A protein surface that mixes exposed hydrocarbon with positive charge sets a binder two tasks: it must cover the nonpolar side chains, and it must offer partners to the polar groups that it takes out of water. The site considered here, on a CIA30 family protein from Flavobacterium, is such a surface, built from strands and loops. The binder is a helical miniprotein of 83 residues.

Target sequence: MKPFLIFDFNLKSDLLNWKIVNDAVMGGMSESKFYLNPNGEGTFEGKVSLENNGGFCAVKYNFELLILKDATHFCIRIKGDDKQYQFRVKTHRTDSHSYVFPFQTTTDWQTIEIPITELYPAFRGQKLNQPNYDGSNLEEITFLIGNKKEETFRLLIDSIEVK

Starting binder: DLEEYLDQLELQIDFLKNIDPKAFSRALIRFIKLADKAGLPPSEIKSQVESVQESVLKKEPEDRKEAIRESYKSVEEALKEVQ

Here is the predicted structure of the unmutated complex.
């Protein structure tokens, strides 16, 4: 597949369809924000709390169905904080399970290449016994931090593409 | 907004290995009240609540299913109040 930009962050980007999804609904106390910084980079930052059965922060992007013909990789250009995050996708936004790829960050800009065949299905914190992501349909992308500890975090995101 | 509330609930369910039945029921009851106030039809509220409840129950270990079903009684009372 020729490279396709799912989202390119710049000063004119519209973040309307990016939504913070934290652990508050069942009582969690984690807090996060998602916004464009002065360089036009998507900035996902906050504090993860383990209180009240919490323990994660996430930011989600929903869009009209994308059909990924012959895609082999997602590529995300990011700058982290030496912490682990998850890249998560859904084939259909109403599915209960997600396909997950954990990735480690550094404090430098890096491109994470995510082989589509390594995105494993998960639900309720458990890997499902079914095939990994098949790379055909995409309706949702999520970045998540949940390392089972209290911590502050900041992830800068410059671009998300598929090739 | 209501869609964001459901998204938070579903992701929290997806992330957690063990669901606290009381917290889950309170979250669903809050959704019902918010959706009713926002003007969603009762049939739509019921459909969305039941979809989430079925998803949780289907994948719950058998020895935990009764506690989850018991927690659903208060949700059913709240659903009756919006009809």
């Amino acid at each position: 597949m020729k490279p396709f930009l799912i989202f390119d962050f710049n000063l004119k980007s519209d973040l309307l369809n990016w939504k913070i999804v934290n652990d508050a609904v069942m009582g969690g106390m984690s807090e996060s924000k998602f916004y464009l910084n002065p360089n036009g980079e998507g900035t996902f930052e906050g504090k993860v709390s383990l209180e009240n059965n919490g323990g994660f922060c996430a930011v989600k992007y929903n869009f009209e169905l994308l059909i990924l013909k012959d895609a082999t990789h997602f590529c995300i250009r990011i700058k982290g904080d030496d912490k682990q995050y998850q890249f998560r996708v859904k084939t259909h936004r109403t599915d209960s399970h997600s396909y997950v790829f954990p990735f480690q960050t550094t404090t430098d800009w890096q491109t994470i290449e995510i082989p589509i065949t390594e995105l494993y299905p998960a639900f309720r914190g458990q890997k499902l016994n079914q095939p990994n992501y098949d790379g055909s349909n995409l309706e949702e992308i999520t970045f998540l931090i949940g390392n089972k500890k209290e911590e502050t975090f900041r992830l800068l995101i410059d671009s998300i593409e598929v090739k | 907004d209501l869609e964001e509330y459901l998204d938070q609930l579903e992701l929290q369910i997806d992330f957690l290995k063990n669901i606290d039945p009381k917290a889950f029921s309170r979250a669903l009851i809050r959704f019902i009240k918010l959706a009713d106030k926002a003007g969603l039809p009762p049939s739509e509220i019921k459909s969305q609540v039941e979809s989430v409840q079925e998803s949780v129950l289907k994948k719950e270990p058998e020895d935990r299913k009764e506690a989850i079903r018991e927690s659903y009684k208060s949700v059913e009372e709240a659903l009756k109040e919006v009809q």

All structures and all changes in binding described here come from computation, not from measurement.

The starting binder meets the target mainly through helix 1. Its Glu3, Glu4, Asp7 and Asp14 form salt bridges with target Arg93, Lys19, Lys60 and Arg88, respectively. Binder Tyr5, Leu9, Leu11 and Phe15 cover a nonpolar surface that includes target Val21, Val25, Met26, Phe56 and Leu144. Each variant is made from, and compared with, the best design so far, called the reference. Mutations are carried forward only when the variant improves on it.

## Variant 1: Lys17Gln

In the prediction, Lys17Gln seems not to matter for binding. The lysine, in a binder loop, only grazes target Arg124, and the glutamine only grazes target Lys148, so little appears to be at stake.

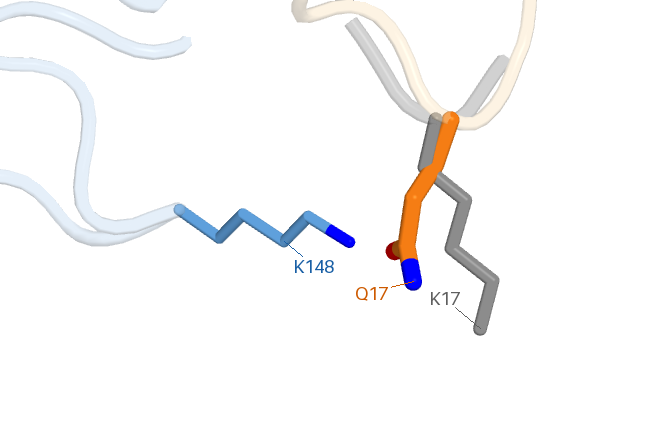
Lys17Gln near target Lys148, with the old binder laid onto the new pose, the old side chain gray, the new one orange and target residues blue. In every panel, a dashed line is a polar contact in that particular model; the text counts only contacts that most of the models share.

## Variant 2: Ile13Leu

Binding is computed for Ile13Leu, which neither helps nor hurts. This helix 1 position trades packing against target Arg124 for packing against Met26. The two side chains are equal in size and both nonpolar, which may make them interchangeable.

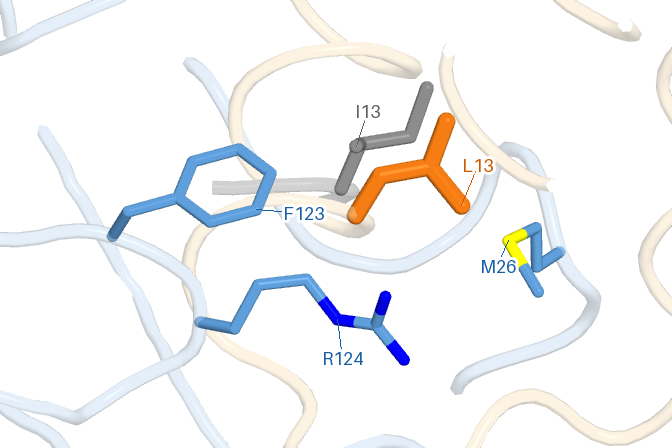
Ile13Leu with target Met26, Phe123 and Arg124.

## Variant 3: Glu3Gln

Engineered into the reference, Glu3Gln preserves predicted binding. The neutral amide gives up the salt bridge to target Arg93, suggesting that this pair at the start of helix 1 contributes little, as is common when water competes for both charges.

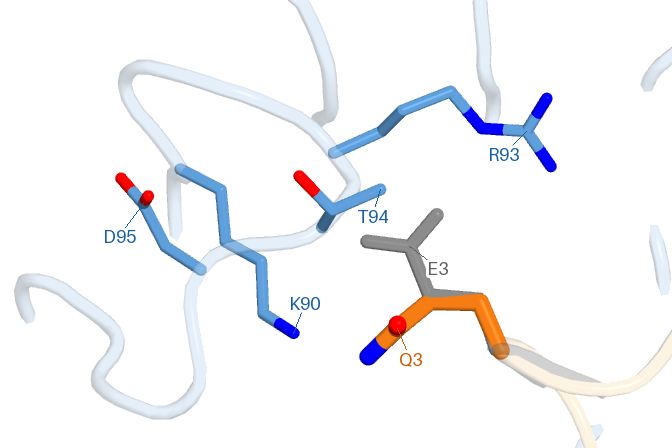
Glu3Gln near target Lys90 and Arg93, with the old binder laid onto the new pose.

## Variant 4: Ile13Phe/Phe15Gln/Ser55His

Together, Ile13Phe/Phe15Gln/Ser55His seem to hurt modelled binding. In the reference, binder Ile13 rests on target Arg124, Phe15 covers target Phe56, Leu144 and Gly146, and Ser55 in helix 3 brushes target Phe123. The variant cannot be placed reliably. Putting an amide where an aromatic ring covers nonpolar surface is a plausible cause, but the three effects cannot be separated.

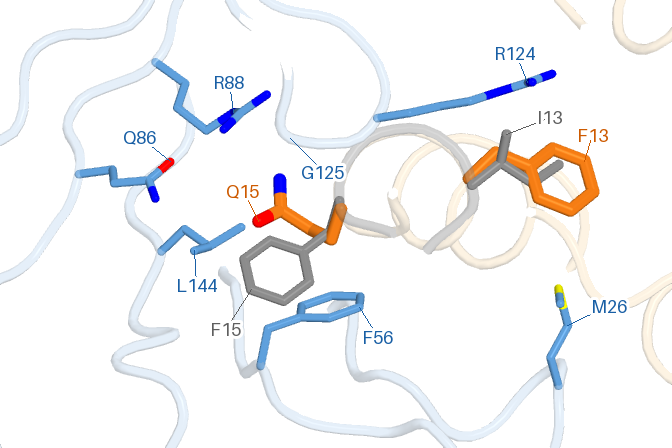
Phe15Gln and Ile13Phe with target Met26, Phe56, Arg124 and Leu144.

## Variant 5: Ile13Asp/Ile19Trp/Asp20Tyr

Binding is computed for Ile13Asp/Ile19Trp/Asp20Tyr, which hurts it severely. Binder position 13 exchanges hydrocarbon for charge, while loop positions 19 and 20, previously in slight contact with target Arg124 and Asn53, receive large rings. No dependable pose emerges, so the contacts cannot show which mutation is responsible.

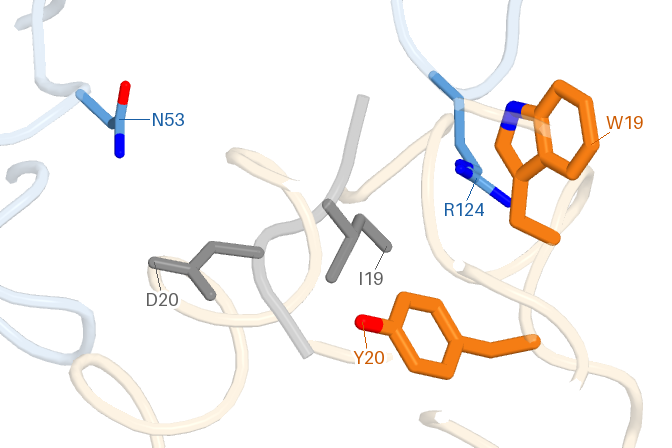
Ile19Trp and Asp20Tyr near target Asn53 and Arg124, with the variant laid onto the earlier design's pose.

## Variant 6: Ala23Lys

Introduced into helix 2, Ala23Lys leaves predicted binding about the same. The lysine retains alanine's packing against target Met26 and adds a hydrogen bond to Asn52. Binder Asp14, however, loses contacts with target Phe123 and Gly125, so gains and losses may cancel.

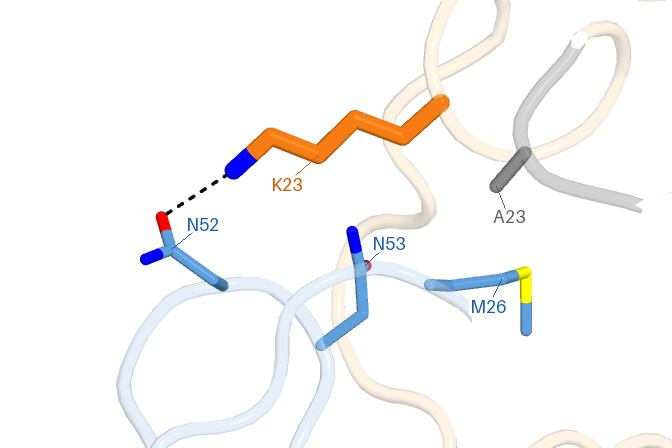
Ala23Lys with target Met26, Asn52 and Asn53.

## Variant 7: Tyr5Met

Tyr5Met appears to make no real difference to modelled binding. The binder shifts on the target, but methionine lies against target Val25 as tyrosine does. This helix 1 contact apparently does not require a ring. The starting design is still the reference.

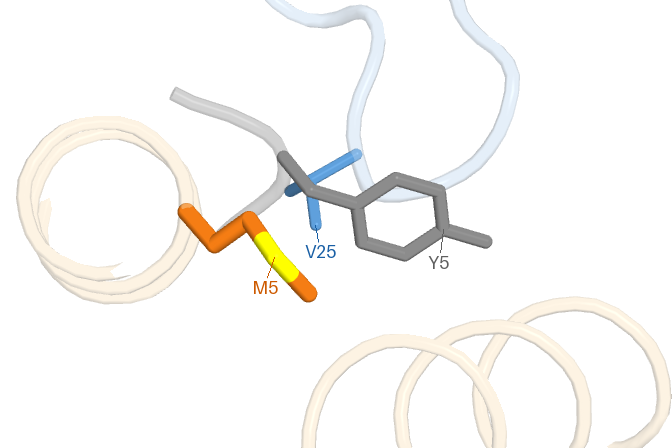
Tyr5Met beside target Val25, with the old binder laid onto the new pose.

## Variant 8: Leu16Ala

Binding is computed for Leu16Ala, which helps, and this variant becomes the reference. Just past helix 1, leucine only skims target Met26, Asn53 and Arg124, whereas alanine packs against Asn53. Binder Asp7 and Glu10 gain salt bridges to target Lys90 and Arg124, although binder Glu3 loses its own. The smaller side chain may allow the helix to settle more favorably.

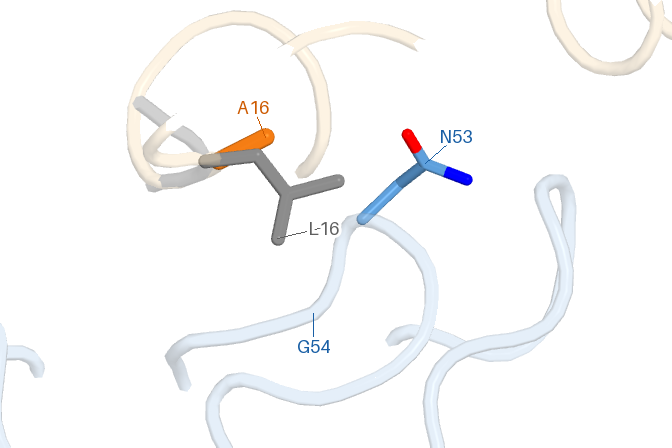
Leu16Ala near target Asn53 and Gly54, with the old binder laid onto the new pose.

## Variant 9: Gln12Arg

Engineered into the new reference, Gln12Arg greatly loosens predicted binding. From helix 1, glutamine hydrogen-bonds to the backbone of target Asp23, Val25, Met26 and Asn53. Arginine reaches Asn52 but gives up the bonds to Val25 and Met26, and binder Ala16 loses its packing on target Asn53. A long, charged side chain probably fits poorly between these loops, even though it finds partners there.

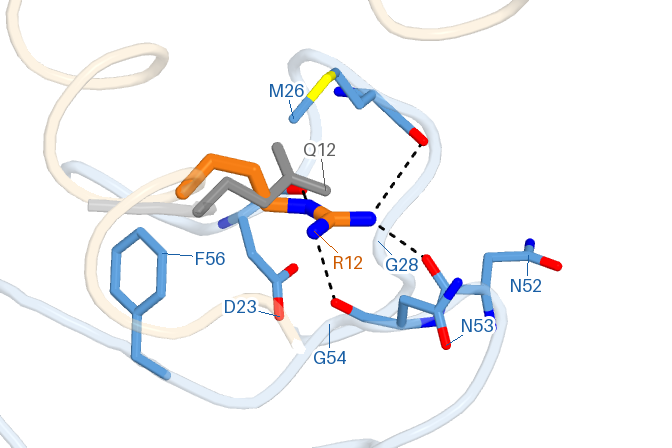
Gln12Arg among target Asp23, Met26, Asn52, Asn53 and Phe56.

## Variant 10: Ile13Ala

Ile13Ala seems to hurt binding badly in the prediction. Isoleucine makes only glancing contact with target Met26 in the reference, and the variant has no reliable pose, so the contacts do not explain the loss. Since leucine is tolerated, aliphatic bulk here may support the binder's own fold or the placement of helix 1.

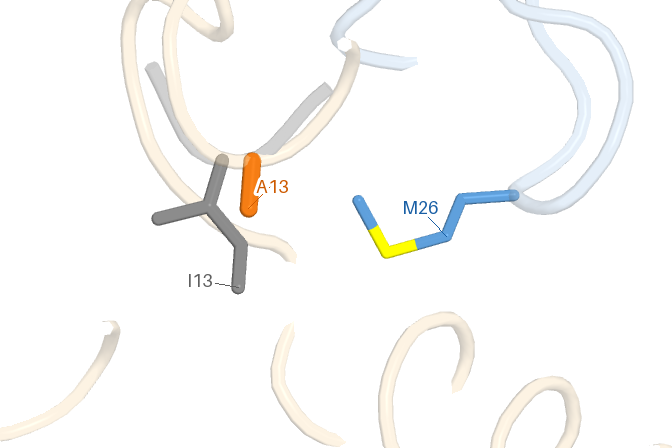
Ile13Ala beside target Met26.

## Variant 11: Asp7Asn/Glu10His/Asn18Met

When binding is computed for Asp7Asn/Glu10His/Asn18Met, it is weaker. Binder positions 7 and 10 lose their salt bridges to target Lys90 and Arg124, while loop position 18 stays in marginal contact with target Asn53. Removing two acids opposite basic residues is the likely cost, though no mutation is tested alone.

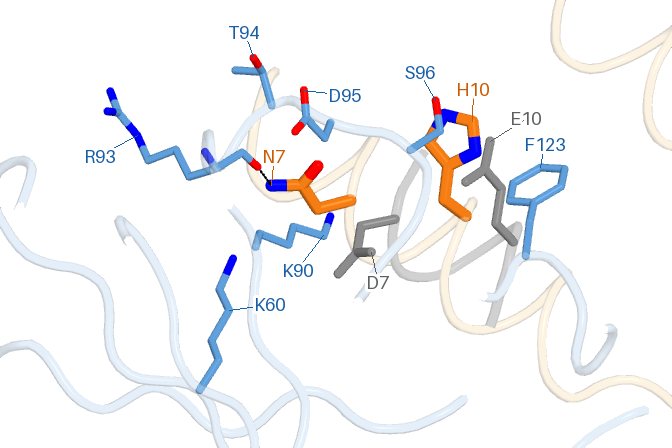
Asp7Asn and Glu10His with target Lys60, Lys90, Arg93 and Phe123.

## Variant 12: Asp14Glu

Built into the reference, Asp14Glu tightens predicted binding and is carried forward. Glutamate keeps the salt bridge to target Arg88 and the packing against Arg124 and Gly125, but drops a hydrogen bond to the Gly125 backbone. Binder Phe15 now also meets target Arg88. The extra methylene may let the charges pair with less strain.

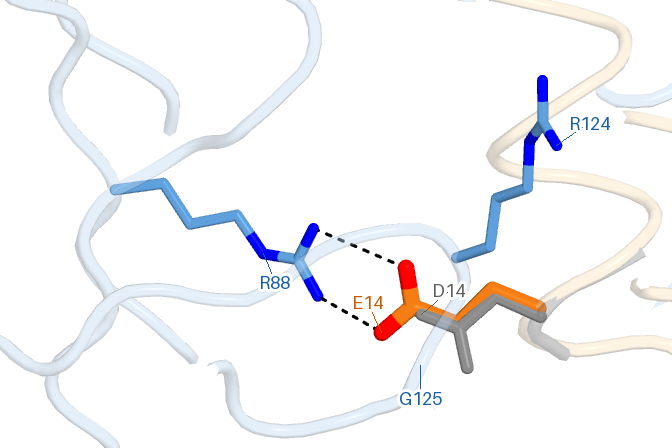
Asp14Glu with target Arg88, Arg124 and Gly125.

## Variant 13: Glu10Asp

Glu10Asp seems to help modelled binding, and it joins the reference. Both acids pack against target Arg124 and form a salt bridge with it. The differences lie nearby: binder Leu11 and Ile13 gain packing against target Leu144 and Arg124, while binder Phe15 loses its packing with target Arg88. The shorter acid may draw helix 1 closer. Thus one position favors glutamate and another, a turn away, aspartate.

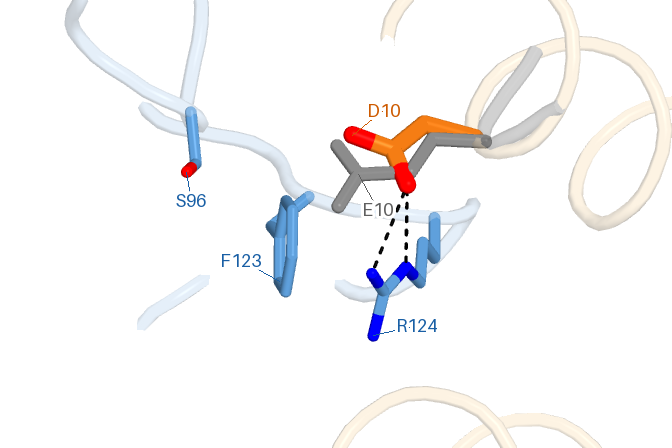
Glu10Asp with target Ser96, Phe123 and Arg124.

## Variant 14: Val52Ala

Binding is computed for Val52Ala, which leaves it much as before. Valine in helix 3 packs against target Arg124, which alanine scarcely reaches. That contact appears dispensable, perhaps because helix 1 already engages the arginine.

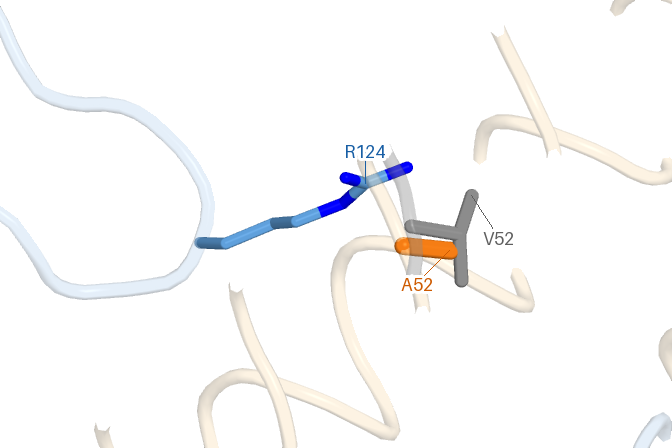
Val52Ala beside target Arg124.

## Variant 15: Gln12Lys

Placed in the reference, Gln12Lys sharply weakens predicted binding. Lysine exchanges the hydrogen bond to the backbone of target Met26 for one to that of Asn52, and binder Leu9 loses its packing against target Val25. Like arginine, it forms no salt bridge with nearby target Asp23. Both results suggest that the hydrogen bonds here do not repay the cost of taking a long cation out of water.

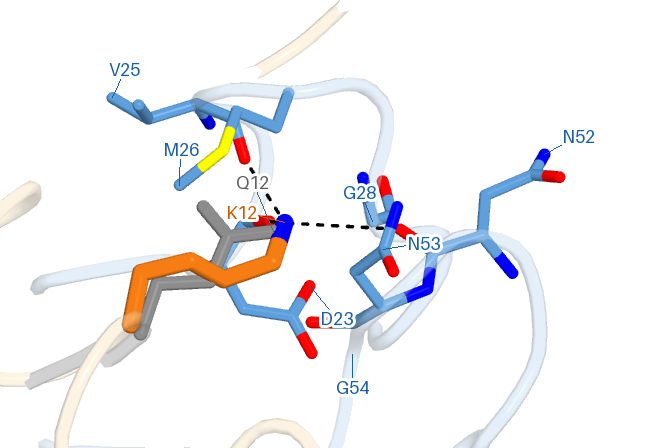
Gln12Lys among target Asp23, Val25, Met26, Asn52 and Asn53.

## Variant 16: Glu4Leu/Gln12Thr/Glu60Ile

Glu4Leu/Gln12Thr/Glu60Ile seems to help binding in the prediction, and all three mutations are kept. Binder position 4 trades a salt bridge with target Lys19 for packing against Val21. Binder Thr12 rests on target Met26 without glutamine's bonds to the backbone, and loop position 60 has no lasting target contact before or after. Meanwhile binder Gln8 gains packing against target Val21 and hydrogen bonds to Asn22. No single mutation can take the credit, but the hydrogen bonds of Gln12 are evidently dispensable in this combination.

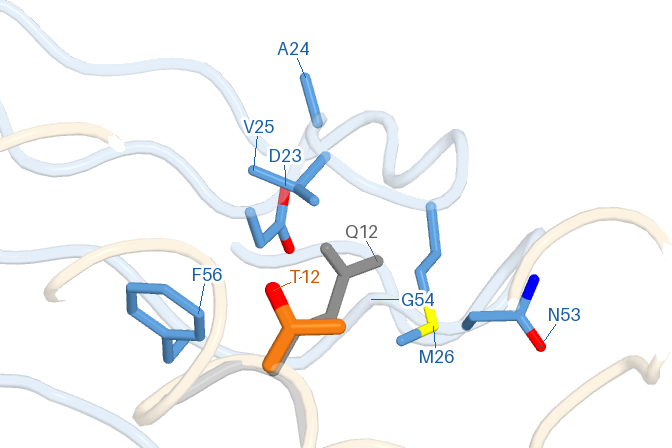
Gln12Thr with target Asp23, Val25, Met26 and Asn53.

## Variant 17: Gln8Val

Binding is computed for Gln8Val, which hurts it. Valine packs against target Val21 and Val25 but cannot replace the hydrogen bonds to the side chain and backbone of Asn22. Binder Leu4 and Leu9 also lose packing. The missing amide probably matters, and the lower helix propensity of valine may add to the cost.

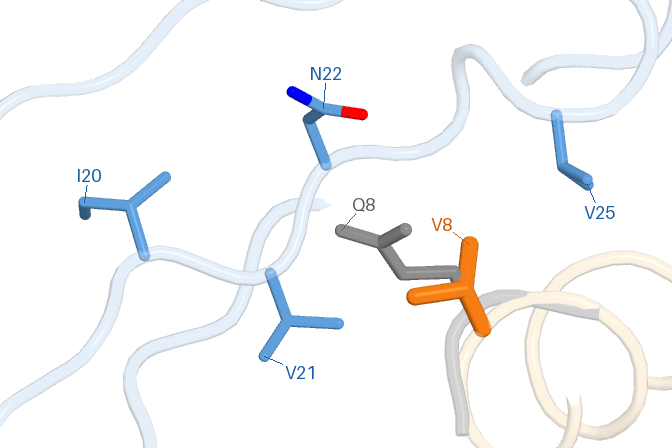
Gln8Val with target Val21, Asn22 and Val25.

## Variant 18: Ala27Arg

Engineered into helix 2, Ala27Arg loosens predicted binding by a large margin. Alanine lies against target Met26; arginine keeps that contact, packs against Val25 and bonds to its backbone. Elsewhere, binder Gln8 loses its packing with target Val21 and its bond to the Asn22 side chain. The bulky residue may gain local contacts at the expense of the fit of helix 1.

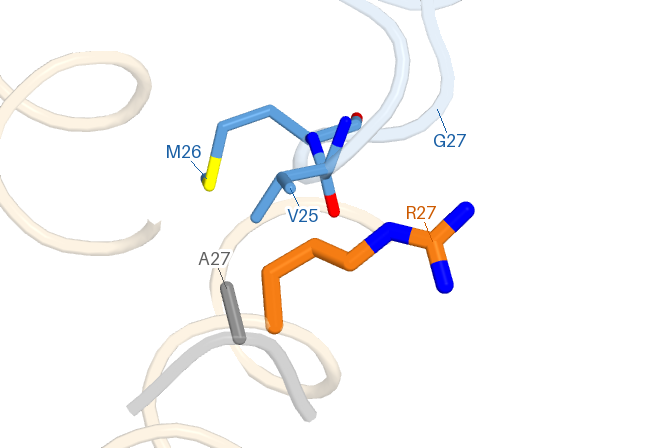
Ala27Arg with target Val25, Met26 and Gly27.

## The resulting design

The best design is variant 16, whose predicted binding is far better than that of the start. It carries Glu4Leu/Glu10Asp/Gln12Thr/Asp14Glu/Leu16Ala/Glu60Ile.

Final binder: DLELYLDQLDLTIEFAKNIDPKAFSRALIRFIKLADKAGLPPSEIKSQVESVQESVLKKIPEDRKEAIRESYKSVEEALKEVQ

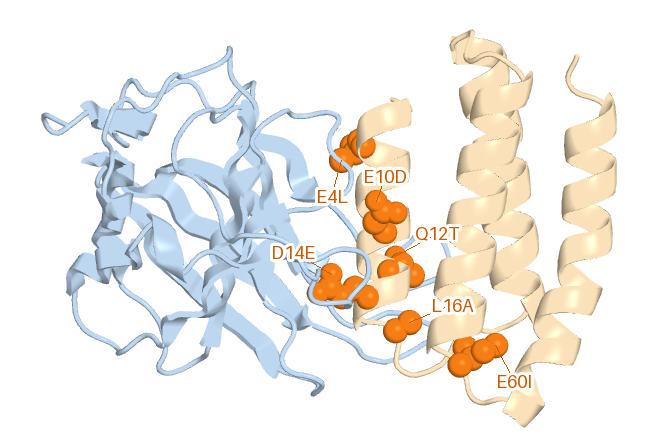
The final complex, with the target pale blue, the binder pale orange and side chains that differ from the start as orange spheres.

The predictions favor a binder whose first helix carries the interface, with acids facing the target's basic residues. In the confidently modelled final complex, binder Asp7 pairs with target Lys60 and Lys90, Asp10 with target Arg124, and Glu14 with target Arg88. Length matters as well as charge, with the shorter acid preferred at position 10 and the longer at 14.

The nonpolar surface is covered by binder Leu11 and Phe15, over target Phe56 and Leu144, and by binder Leu4, Tyr5 and Leu9, over target Val21 and Val25. Around these, the predictions favor glutamine at binder position 8 to bond with target Asn22, isoleucine or leucine at 13, and alanine at 16 and 27. Position 12 accepts a neutral polar residue, glutamine or, in the combination tested, threonine. Positions 3, 5, 17, 23 and 52 tolerate the mutations tried.

The predictions argue against long cations at binder position 12, arginine at 27, alanine at 13 and valine at 8. Less certainly, because the evidence comes from combined mutations, they also disfavor removing the acids at 7 and 10 or the ring at 15.